Student: The target is a helix-turn-helix transcriptional regulator from Bifidobacterium: MTAATTGATTTQEWYSRAEAENYLRLKRGALGQMAYQHKGPKFKKVSYRHVLYRRADLDAWIEEQDTQWQR

The starting binder is an antibody Fv: VH: EVQLVESGGGLVKPGGSLRLSCAASGFTFLRLSMHWVRQTPEKRLEWVATISPMGKRTYFPDSVKGRFTISRDNAKNSLYLQMNSLRAEDTAVYYCARMGYVDSSGKARVMDVWGQGTTVTVSS VL: DIVMTQTPLSLSVTPGQPASISCKSSQRLLDSDGNDLLNWYLQKPGQSPQLLIYYASNRFSGVPDRFSGSGSGTDFTLKISRVEAEDVGVYYCMQDLEFPYTFGGGTKVEIK

The predicted pose of the binder on its target:
């Protein structure tokens, strides 16, 4: 079994909201809007109105959109 | 305009290796599963590999499992197929294809855009 | 593996006349939402395959309405109500319900 790796580097584990939006190629504000709607990737609240995203959770969220891998 | 362009095909001897590339443009590449499908000289279509959007899952038919590896570089919008231990029956035109959203429902995922293909000939 | 059987192998059609292509799968193609995961592709001479129909009966964007898909379960049909010169090529059905994804053997449509 060969494992495939994304083109993303493995150097960054935690992402600010803006960094996560850039990583996922989303428009500015998209993750905040999703969080308000109780949607989108998991995040950790660090302080009032300040959140971080783990890269694994960003990747998992994208992978969850692709139901073909679960068939 | 959505576009997929394959490259890297050529003539190779049995037992050899070859790496195919697929350059994607015109869509958000990292959101979509990607596939390789080959067409034999007899014009049969055969699926040969799938990779999930972030590369966490890969799938292969038994005919190529253990010999072929699929990978992607989302920063470069590029898809790759590493083919090892090539056999005459691997001779085909190799297409990359995306698993696109084909309607507004957000549920219909289909190989909607294919590249033009790159030819691999495995012959002594 | 799900075997996809297409008939006929080839079809010669007078322009303006209808054409019908059958695809039978060895297993039902229904997903958990009740959709038949059967797609139709056309490969015109010298081109890569292009999507015509998904979910057995839904036309892909830009596909003329003379193309229609029908059927469910294991028996599927692609119909062309009036064949035109641009419809020449090889038609393939395909299931993407489960790996390995499989294609029918193709039906060559030509104008006589």
């Amino acid at each position: 079994m060969t494992a495939a790796t994304t083109g993303a580097t493995t150097t960054q584990e935690w992402y600010s909201r803006a960094e996560a939006e850039n990583y996922l190629r989303l428009k500015r504000g998209a993750l905040g809007q999703m969080a308000y709607q109780h949607k989108g990737p998991k995040f950790k609240k660090v302080s009032y109105r300040h959140v971080l995203y783990r890269r694994a959770d960003l990747d998992a969220w994208i992978e969850e959109q692709d139901t073909q891998w679960q068939r | 305009e959505v576009q997929l362009v394959e490259s890297g095909g050529g003539l190779v001897k049995p037992g050899g290796s070859l790496r195919l590339s697929c350059a994607a443009s015109g869509f958000t590449f990292l959101r979509l599963s990607m596939h390789w499908v080959r067409q034999t000289p007899e014009k049969r279509l055969e699926w040969v590999a799938t990779i999930s959007p972030m590369g966490k899952r890969t799938y292969f038919p038994d005919s190529v499992k253990g010999r072929f590896t699929i990978s992607r570089d989302n920063a470069k919008n590029s898809l790759y197929l590493q083919m090892n231990s090539l056999r005459a029956e691997d001779t085909a035109v190799y297409y990359c294809a995306r698993m696109g959203y084909v309607d507004s429902s957000g549920k219909a995922r289909v190989m909607d855009v294919w590249g033009q293909g790159t030819t691999v000939t495995v012959s002594s | 593996d799900i075997v996809m059987t297409q008939t006929p192998l080839s079809l010669s059609v007078t322009p303006g006349q209808p054409a019908s292509i059958s695809c039978k799968s060895s297993q039902r193609l229904l997903d958990s939402d009740g959709n038949d995961l059967l797609n139709w592709y056309l490969q015109k001479p010298g081109q890569s395959p292009q999507l015509l129909i998904y979910y057995a009966s839904n036309r892909f964007s830009g596909v003329p309405d003379r193309f229609s898909g029908s059927g469910s379960g294991t028996d599927f049909t692609l119909k062309i109500s009036r064949v035109e010169a641009e419809d020449v090529g090889v038609y393939y059905c395909m299931q993407d319900l489960e790996f390995p994804y499989t294609f029918g053997g193709g039906t060559k449509v030509e104008i006589k």

Where do they meet?

Tutor: Numbering sequentially along each chain, the mostly helical site spans target Y23 to L26 and D59 to R71. CDR-H1 meets target L24, R25 and D66, while CDR-H2 covers the target's acidic D59 and E63 and hydrophobic I62 and W69. CDR-H3 also reaches target D66, and CDR-L3 holds target Q68 and R71. All structures and binding outcomes here are computed predictions, not measurements.

Student: Gain, loss or no change from heavy-chain S52G and T58I with light-chain L97F?

Tutor: A large predicted loss. Heavy-chain S52 hydrogen-bonds to target E63, whereas the other two positions make little contact. The variant has no reliable placement. Losing the serine hydroxyl may be responsible, but this round doesn't isolate it.

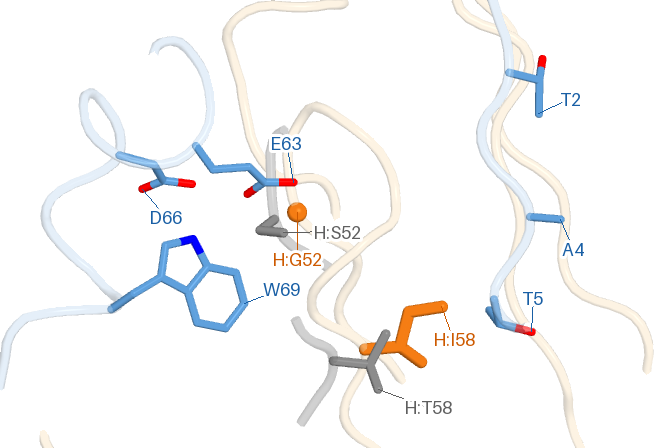
Heavy-chain S52G and T58I near target E63, D66 and W69, with old side chains gray, new ones orange and target residues blue. These views use one predicted model apiece and draw its polar contacts as dashes; the discussion ignores those that don't recur across predictions.

Student: Summarise the binding consequence of heavy-chain Y59F.

Tutor: Greatly reduced binding is predicted. The tyrosine rests against target W69, and with phenylalanine no dependable complex emerges. Since the ring survives, that contact doesn't explain the loss.

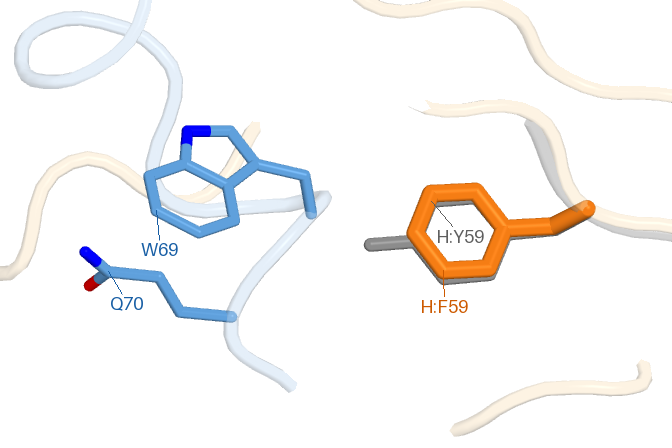
Heavy-chain Y59F overlaid on the parent pose, beside target W69 and Q70.

Student: Could you tell me whether heavy-chain S52H improves affinity?

Tutor: No, predicted affinity drops sharply. Serine's hydrogen bond to target E63 gives way to an uncertain binding mode. A histidine ring may be too bulky here.

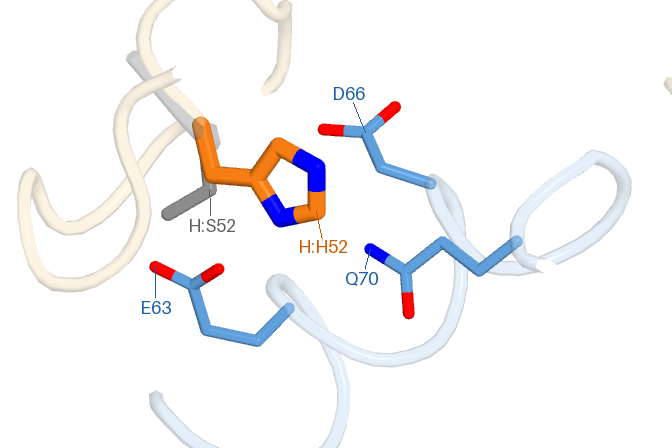
Heavy-chain S52H with target E63, D66 and Q70.

Student: What happens if we go with heavy-chain T50L plus light-chain L37Y and Y101R?

Tutor: Predicted binding is roughly unchanged, so the parent sequence stays. The leucine adds contact with target W69, and the new tyrosine with target R71. However, light-chain R101 loses the hydrogen bond to target Q68 and brings positive charge near target R71. These effects may cancel.

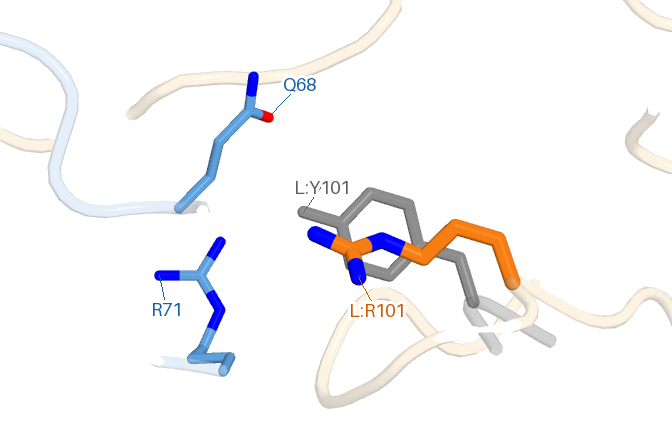
Light-chain Y101R with target Q68 and R71.

Student: I'm worried heavy-chain G55A and R57L might wreck binding. Should I be?

Tutor: Binding is indeed predicted to worsen. The glycine backbone hydrogen-bonds to target E63, and the arginine lies against target W69. The variant can't be placed reliably, so either substitution could be responsible.

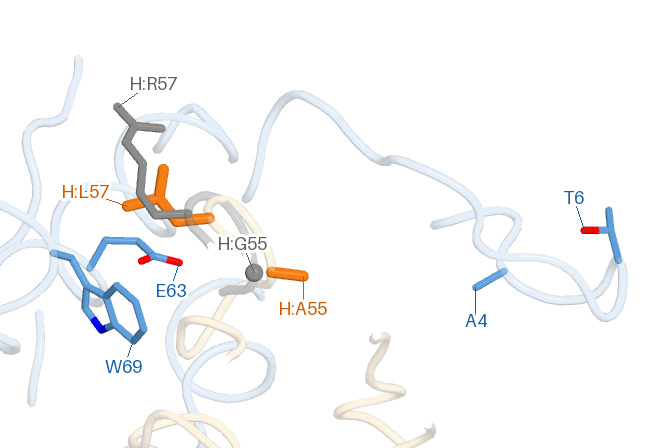
Heavy-chain G55A and R57L with target E63 and W69.

Student: Gain, loss or no change from heavy-chain R57Y?

Tutor: A large predicted loss. Arginine contacts target W69, while tyrosine leaves the arrangement unresolved. A flexible, positive side chain may suit this acidic neighbourhood better than a ring.

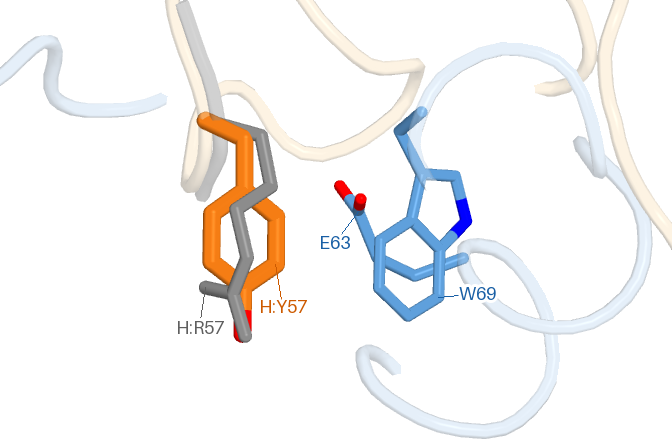
Heavy-chain R57Y overlaid on the parent pose, beside target E63 and W69.

Student: Summarise the effect of heavy-chain T50L with R57K.

Tutor: Essentially unaltered binding is predicted. Lysine keeps arginine's contact with target W69 and leucine adds one, but the binder shifts and light-chain Y101 loses its hydrogen bond to target Q68. Neither substitution is kept from this round.

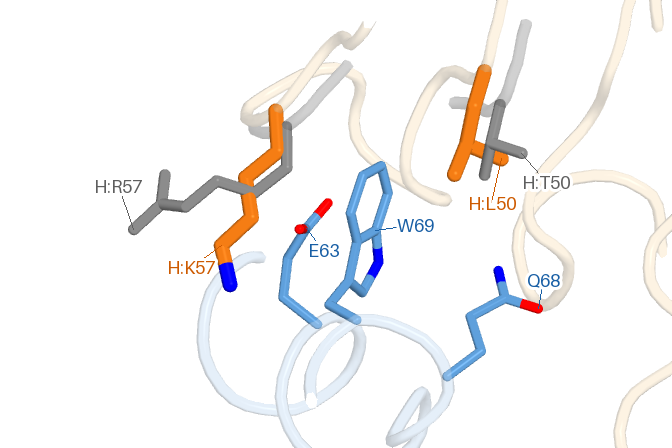
Heavy-chain T50L and R57K with target E63, Q68 and W69.

Student: Do heavy-chain M54H and heavy-chain Y101N improve affinity?

Tutor: No, predicted affinity falls steeply, with no trustworthy pose. The methionine lies across target D59, I62 and E63, whereas the tyrosine only grazes target Q65. That makes losing methionine's flexible, nonpolar packing the likelier cause, though unproven.

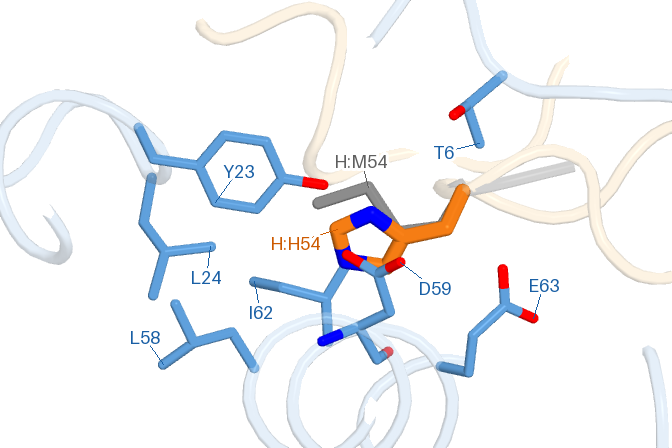
Heavy-chain M54H overlaid on the parent pose, among target Y23, D59, I62 and E63.

Student: What happens with heavy-chain R31M, G55F and K56N?

Tutor: Modelled binding gets much weaker. In the parent sequence, the arginine hydrogen-bonds to the backbone of target L24 and R25, the glycine backbone bonds to target E63, and the lysine lies along target D59 and E63. With no clear variant pose, the effects can't be separated.

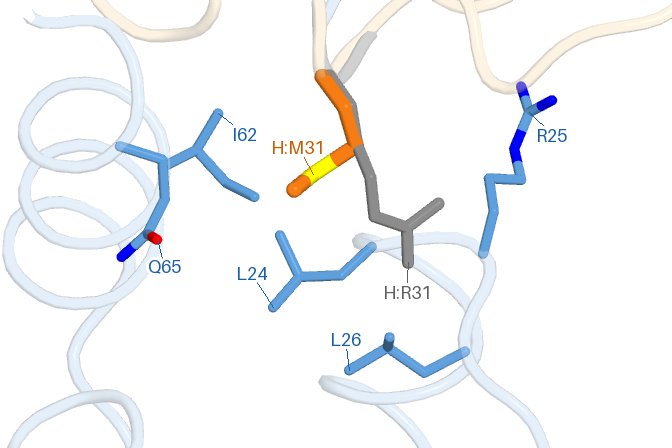
Heavy-chain R31M overlaid on the parent pose, near target L24 and R25.

Student: Should I worry about heavy-chain S33T?

Tutor: No, it seems to leave predicted binding alone. Threonine retains a hydroxyl and the hydrogen bond to target D66. As the binder shifts, heavy-chain R109 gains a bond to that residue's backbone, while light-chain Y101 loses its bond to target Q68. The parent sequence stays.

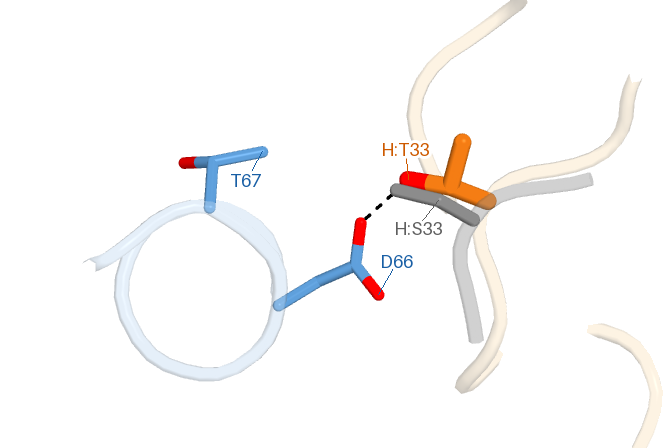
Heavy-chain S33T with target D66 and T67.

Student: Gain, loss or no change from heavy-chain R57K and Y59L with light-chain L37Y?

Tutor: A predicted gain, and this becomes the parent sequence. Both new heavy-chain residues still contact target W69, and light-chain Y37 rests against target R71, which leucine hardly reaches. Heavy-chain S33 now hydrogen-bonds to target W69, heavy-chain T50 also touches that tryptophan, and heavy-chain M54 reaches target Y23. A closer fit around the tryptophan may help, but no single substitution earns the credit.

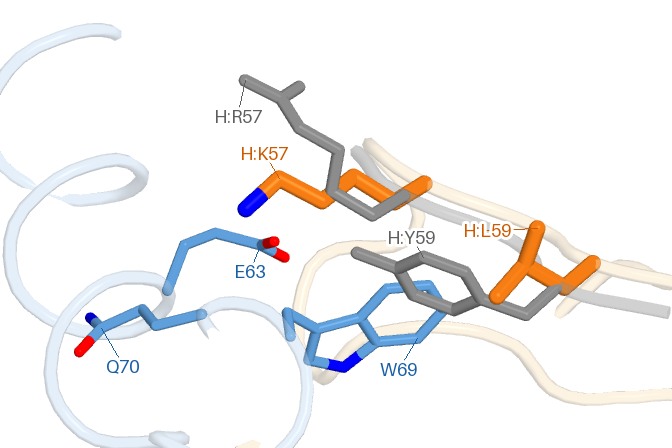
Heavy-chain R57K and Y59L with target E63, W69 and Q70.

Student: Summarise the consequence of light-chain D31N and Y101R.

Tutor: Enhanced binding is predicted, and both join the parent sequence. Light-chain position 31 only brushes target R71 either way. The arginine keeps tyrosine's hydrogen bond to target Q68, despite the like charge of target R71 nearby. Heavy-chain K57 gains a salt bridge to target E63, while hydrogen bonds from heavy-chain S33 to target W69 and heavy-chain G55 to target E63 disappear. The bridge may outweigh those losses.

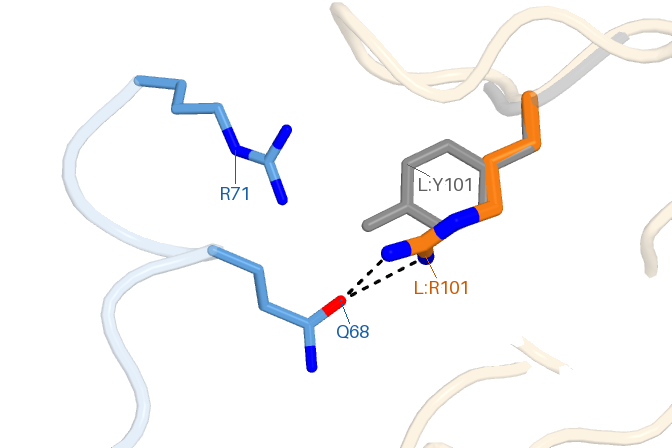
Light-chain Y101R beside target Q68 and R71.

Student: Could you tell me whether heavy-chain M54F and K56S improve affinity?

Tutor: No, predicted affinity drops sharply. Phenylalanine keeps methionine's contacts, but serine trades lysine's salt bridge with target D59 for hydrogen bonds to target E63. Heavy-chain K57 also loses its bridge to target E63. Lost charge pairing is a plausible cause, though the ring may contribute.

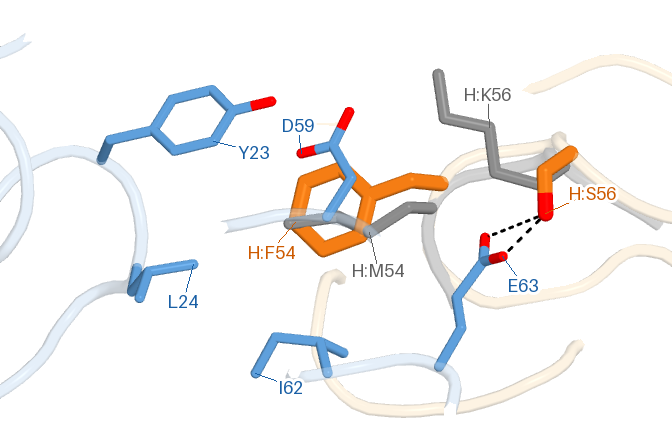
Heavy-chain M54F and K56S with target Y23, D59, I62 and E63.

Student: What happens if we go with heavy-chain L30K, I51H and K56N?

Tutor: Binding is expected to get far weaker. The leucine sits against target L24 and R25, the isoleucine skims target W69, and the original lysine pairs with target D59. No convincing pose remains, so I can only suspect repulsion from target R25 or the missing salt bridge.

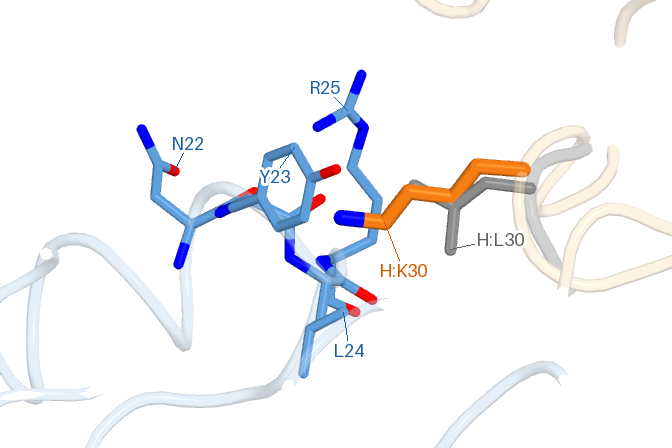
Heavy-chain L30K overlaid on the parent pose, near target L24 and R25.

Student: Should I worry about heavy-chain K57R and L59Y with light-chain Y37L?

Tutor: Yes, binding is predicted to worsen. These restore the starting residues. Both heavy-chain positions still touch target W69, but the salt bridge to target E63 goes, as does light-chain Y37's contact with target R71. Hydrogen bonds from heavy-chain S33 to target Q68 and from the light-chain D96 backbone to target R71 also vanish. This supports the parent's trio as a group.

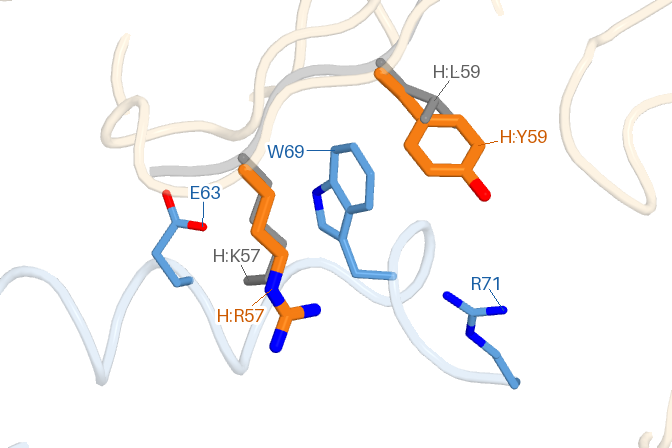
Heavy-chain K57R and L59Y with target E63, W69 and R71.

Student: Gain, loss or no change from heavy-chain M99N?

Tutor: A predicted gain, carried into the parent sequence. This CDR-H3 methionine leans on target Q68, whereas asparagine's amide hydrogen-bonds to target D66. Heavy-chain R109 loses its salt bridge to that aspartate and gains contact with target Q65, while heavy-chain S33 regains its bond to target W69. A short polar side chain seems to suit this spot.

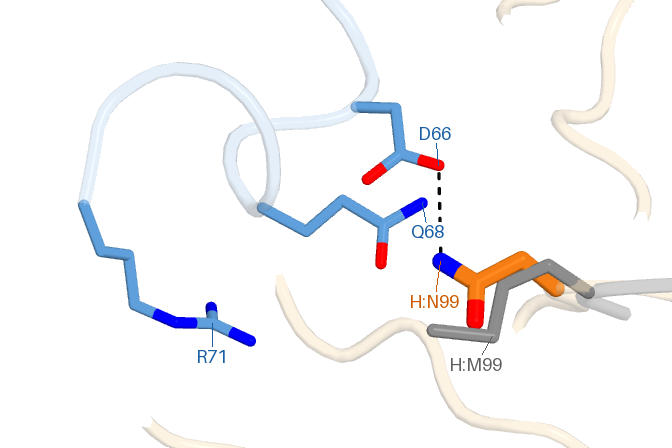
Heavy-chain M99N with target D66, Q68 and R71.

Student: Summarise the effect of heavy-chain S52W and K56I with light-chain L97E.

Tutor: Greatly reduced binding is predicted, without a reliable pose. The serine bonds to target E63 and touches target W69, the lysine pairs with target D59, and the leucine scarcely meets target R71. Crowding by tryptophan and loss of the lysine's charge could both matter.

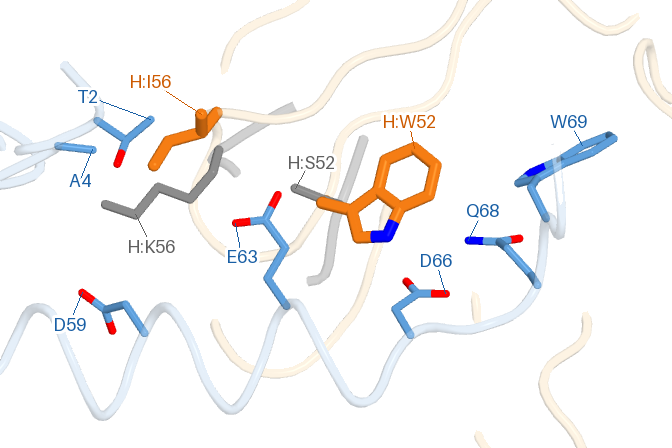
Heavy-chain S52W and K56I with target D59, E63 and W69.

Student: Do heavy-chain M54I and K56R improve affinity?

Tutor: No, predicted affinity drops. Isoleucine keeps most of methionine's contacts but misses target Y23. Arginine bonds to the backbone of target A56 instead of pairing with target D59. Reach and geometry may matter even when the general chemistry is preserved.

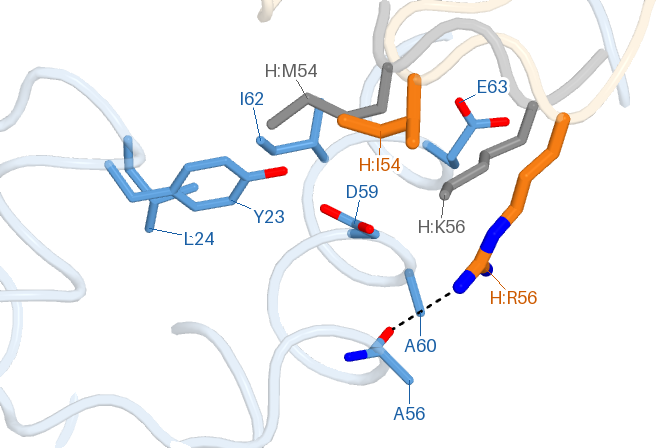
Heavy-chain M54I and K56R with target Y23, A56, D59 and E63.

Student: Which design comes out best overall?

Tutor: The one carrying heavy-chain R57K, Y59L and M99N with light-chain D31N, L37Y and Y101R. It has a confidently modelled interface and is predicted to bind far better than the start: VH: EVQLVESGGGLVKPGGSLRLSCAASGFTFLRLSMHWVRQTPEKRLEWVATISPMGKKTLFPDSVKGRFTISRDNAKNSLYLQMNSLRAEDTAVYYCARNGYVDSSGKARVMDVWGQGTTVTVSS VL: DIVMTQTPLSLSVTPGQPASISCKSSQRLLNSDGNDYLNWYLQKPGQSPQLLIYYASNRFSGVPDRFSGSGSGTDFTLKISRVEAEDVGVYYCMQDLEFPRTFGGGTKVEIK

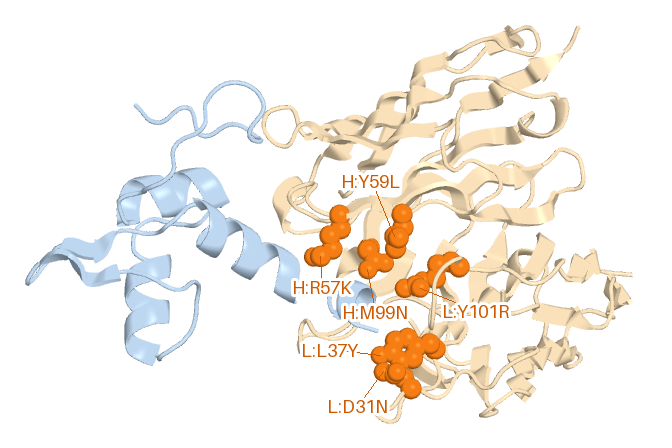
The final complex, with the target pale blue, the binder pale orange and side chains that differ from the start as orange spheres.

Student: What does this target want from a binder?

Tutor: The predictions favor a CDR-H2 matched to the acidic helix: small, hydroxyl-bearing heavy-chain S52 at target E63, flexible heavy-chain M54 across target Y23 and I62, and heavy-chain K56 and K57 paired with target D59 and E63. They also favor nonpolar heavy-chain L59 against target W69 and aromatic light-chain Y37 against target R71, in combination with heavy-chain K57.

Hydrogen-bond donors at heavy-chain 33 and 99 suit target D66. Heavy-chain L30 and R31 hold the target's L24 region, light-chain D96 pairs with target R71, and light-chain R101 bonds to target Q68, its gain appearing only alongside light-chain D31N.

In the heavy chain, the predictions argue against bulk at 52, tyrosine at 57 and phenylalanine at 59. They also discourage replacing heavy-chain M54 or K56, though that evidence comes only from combined substitutions.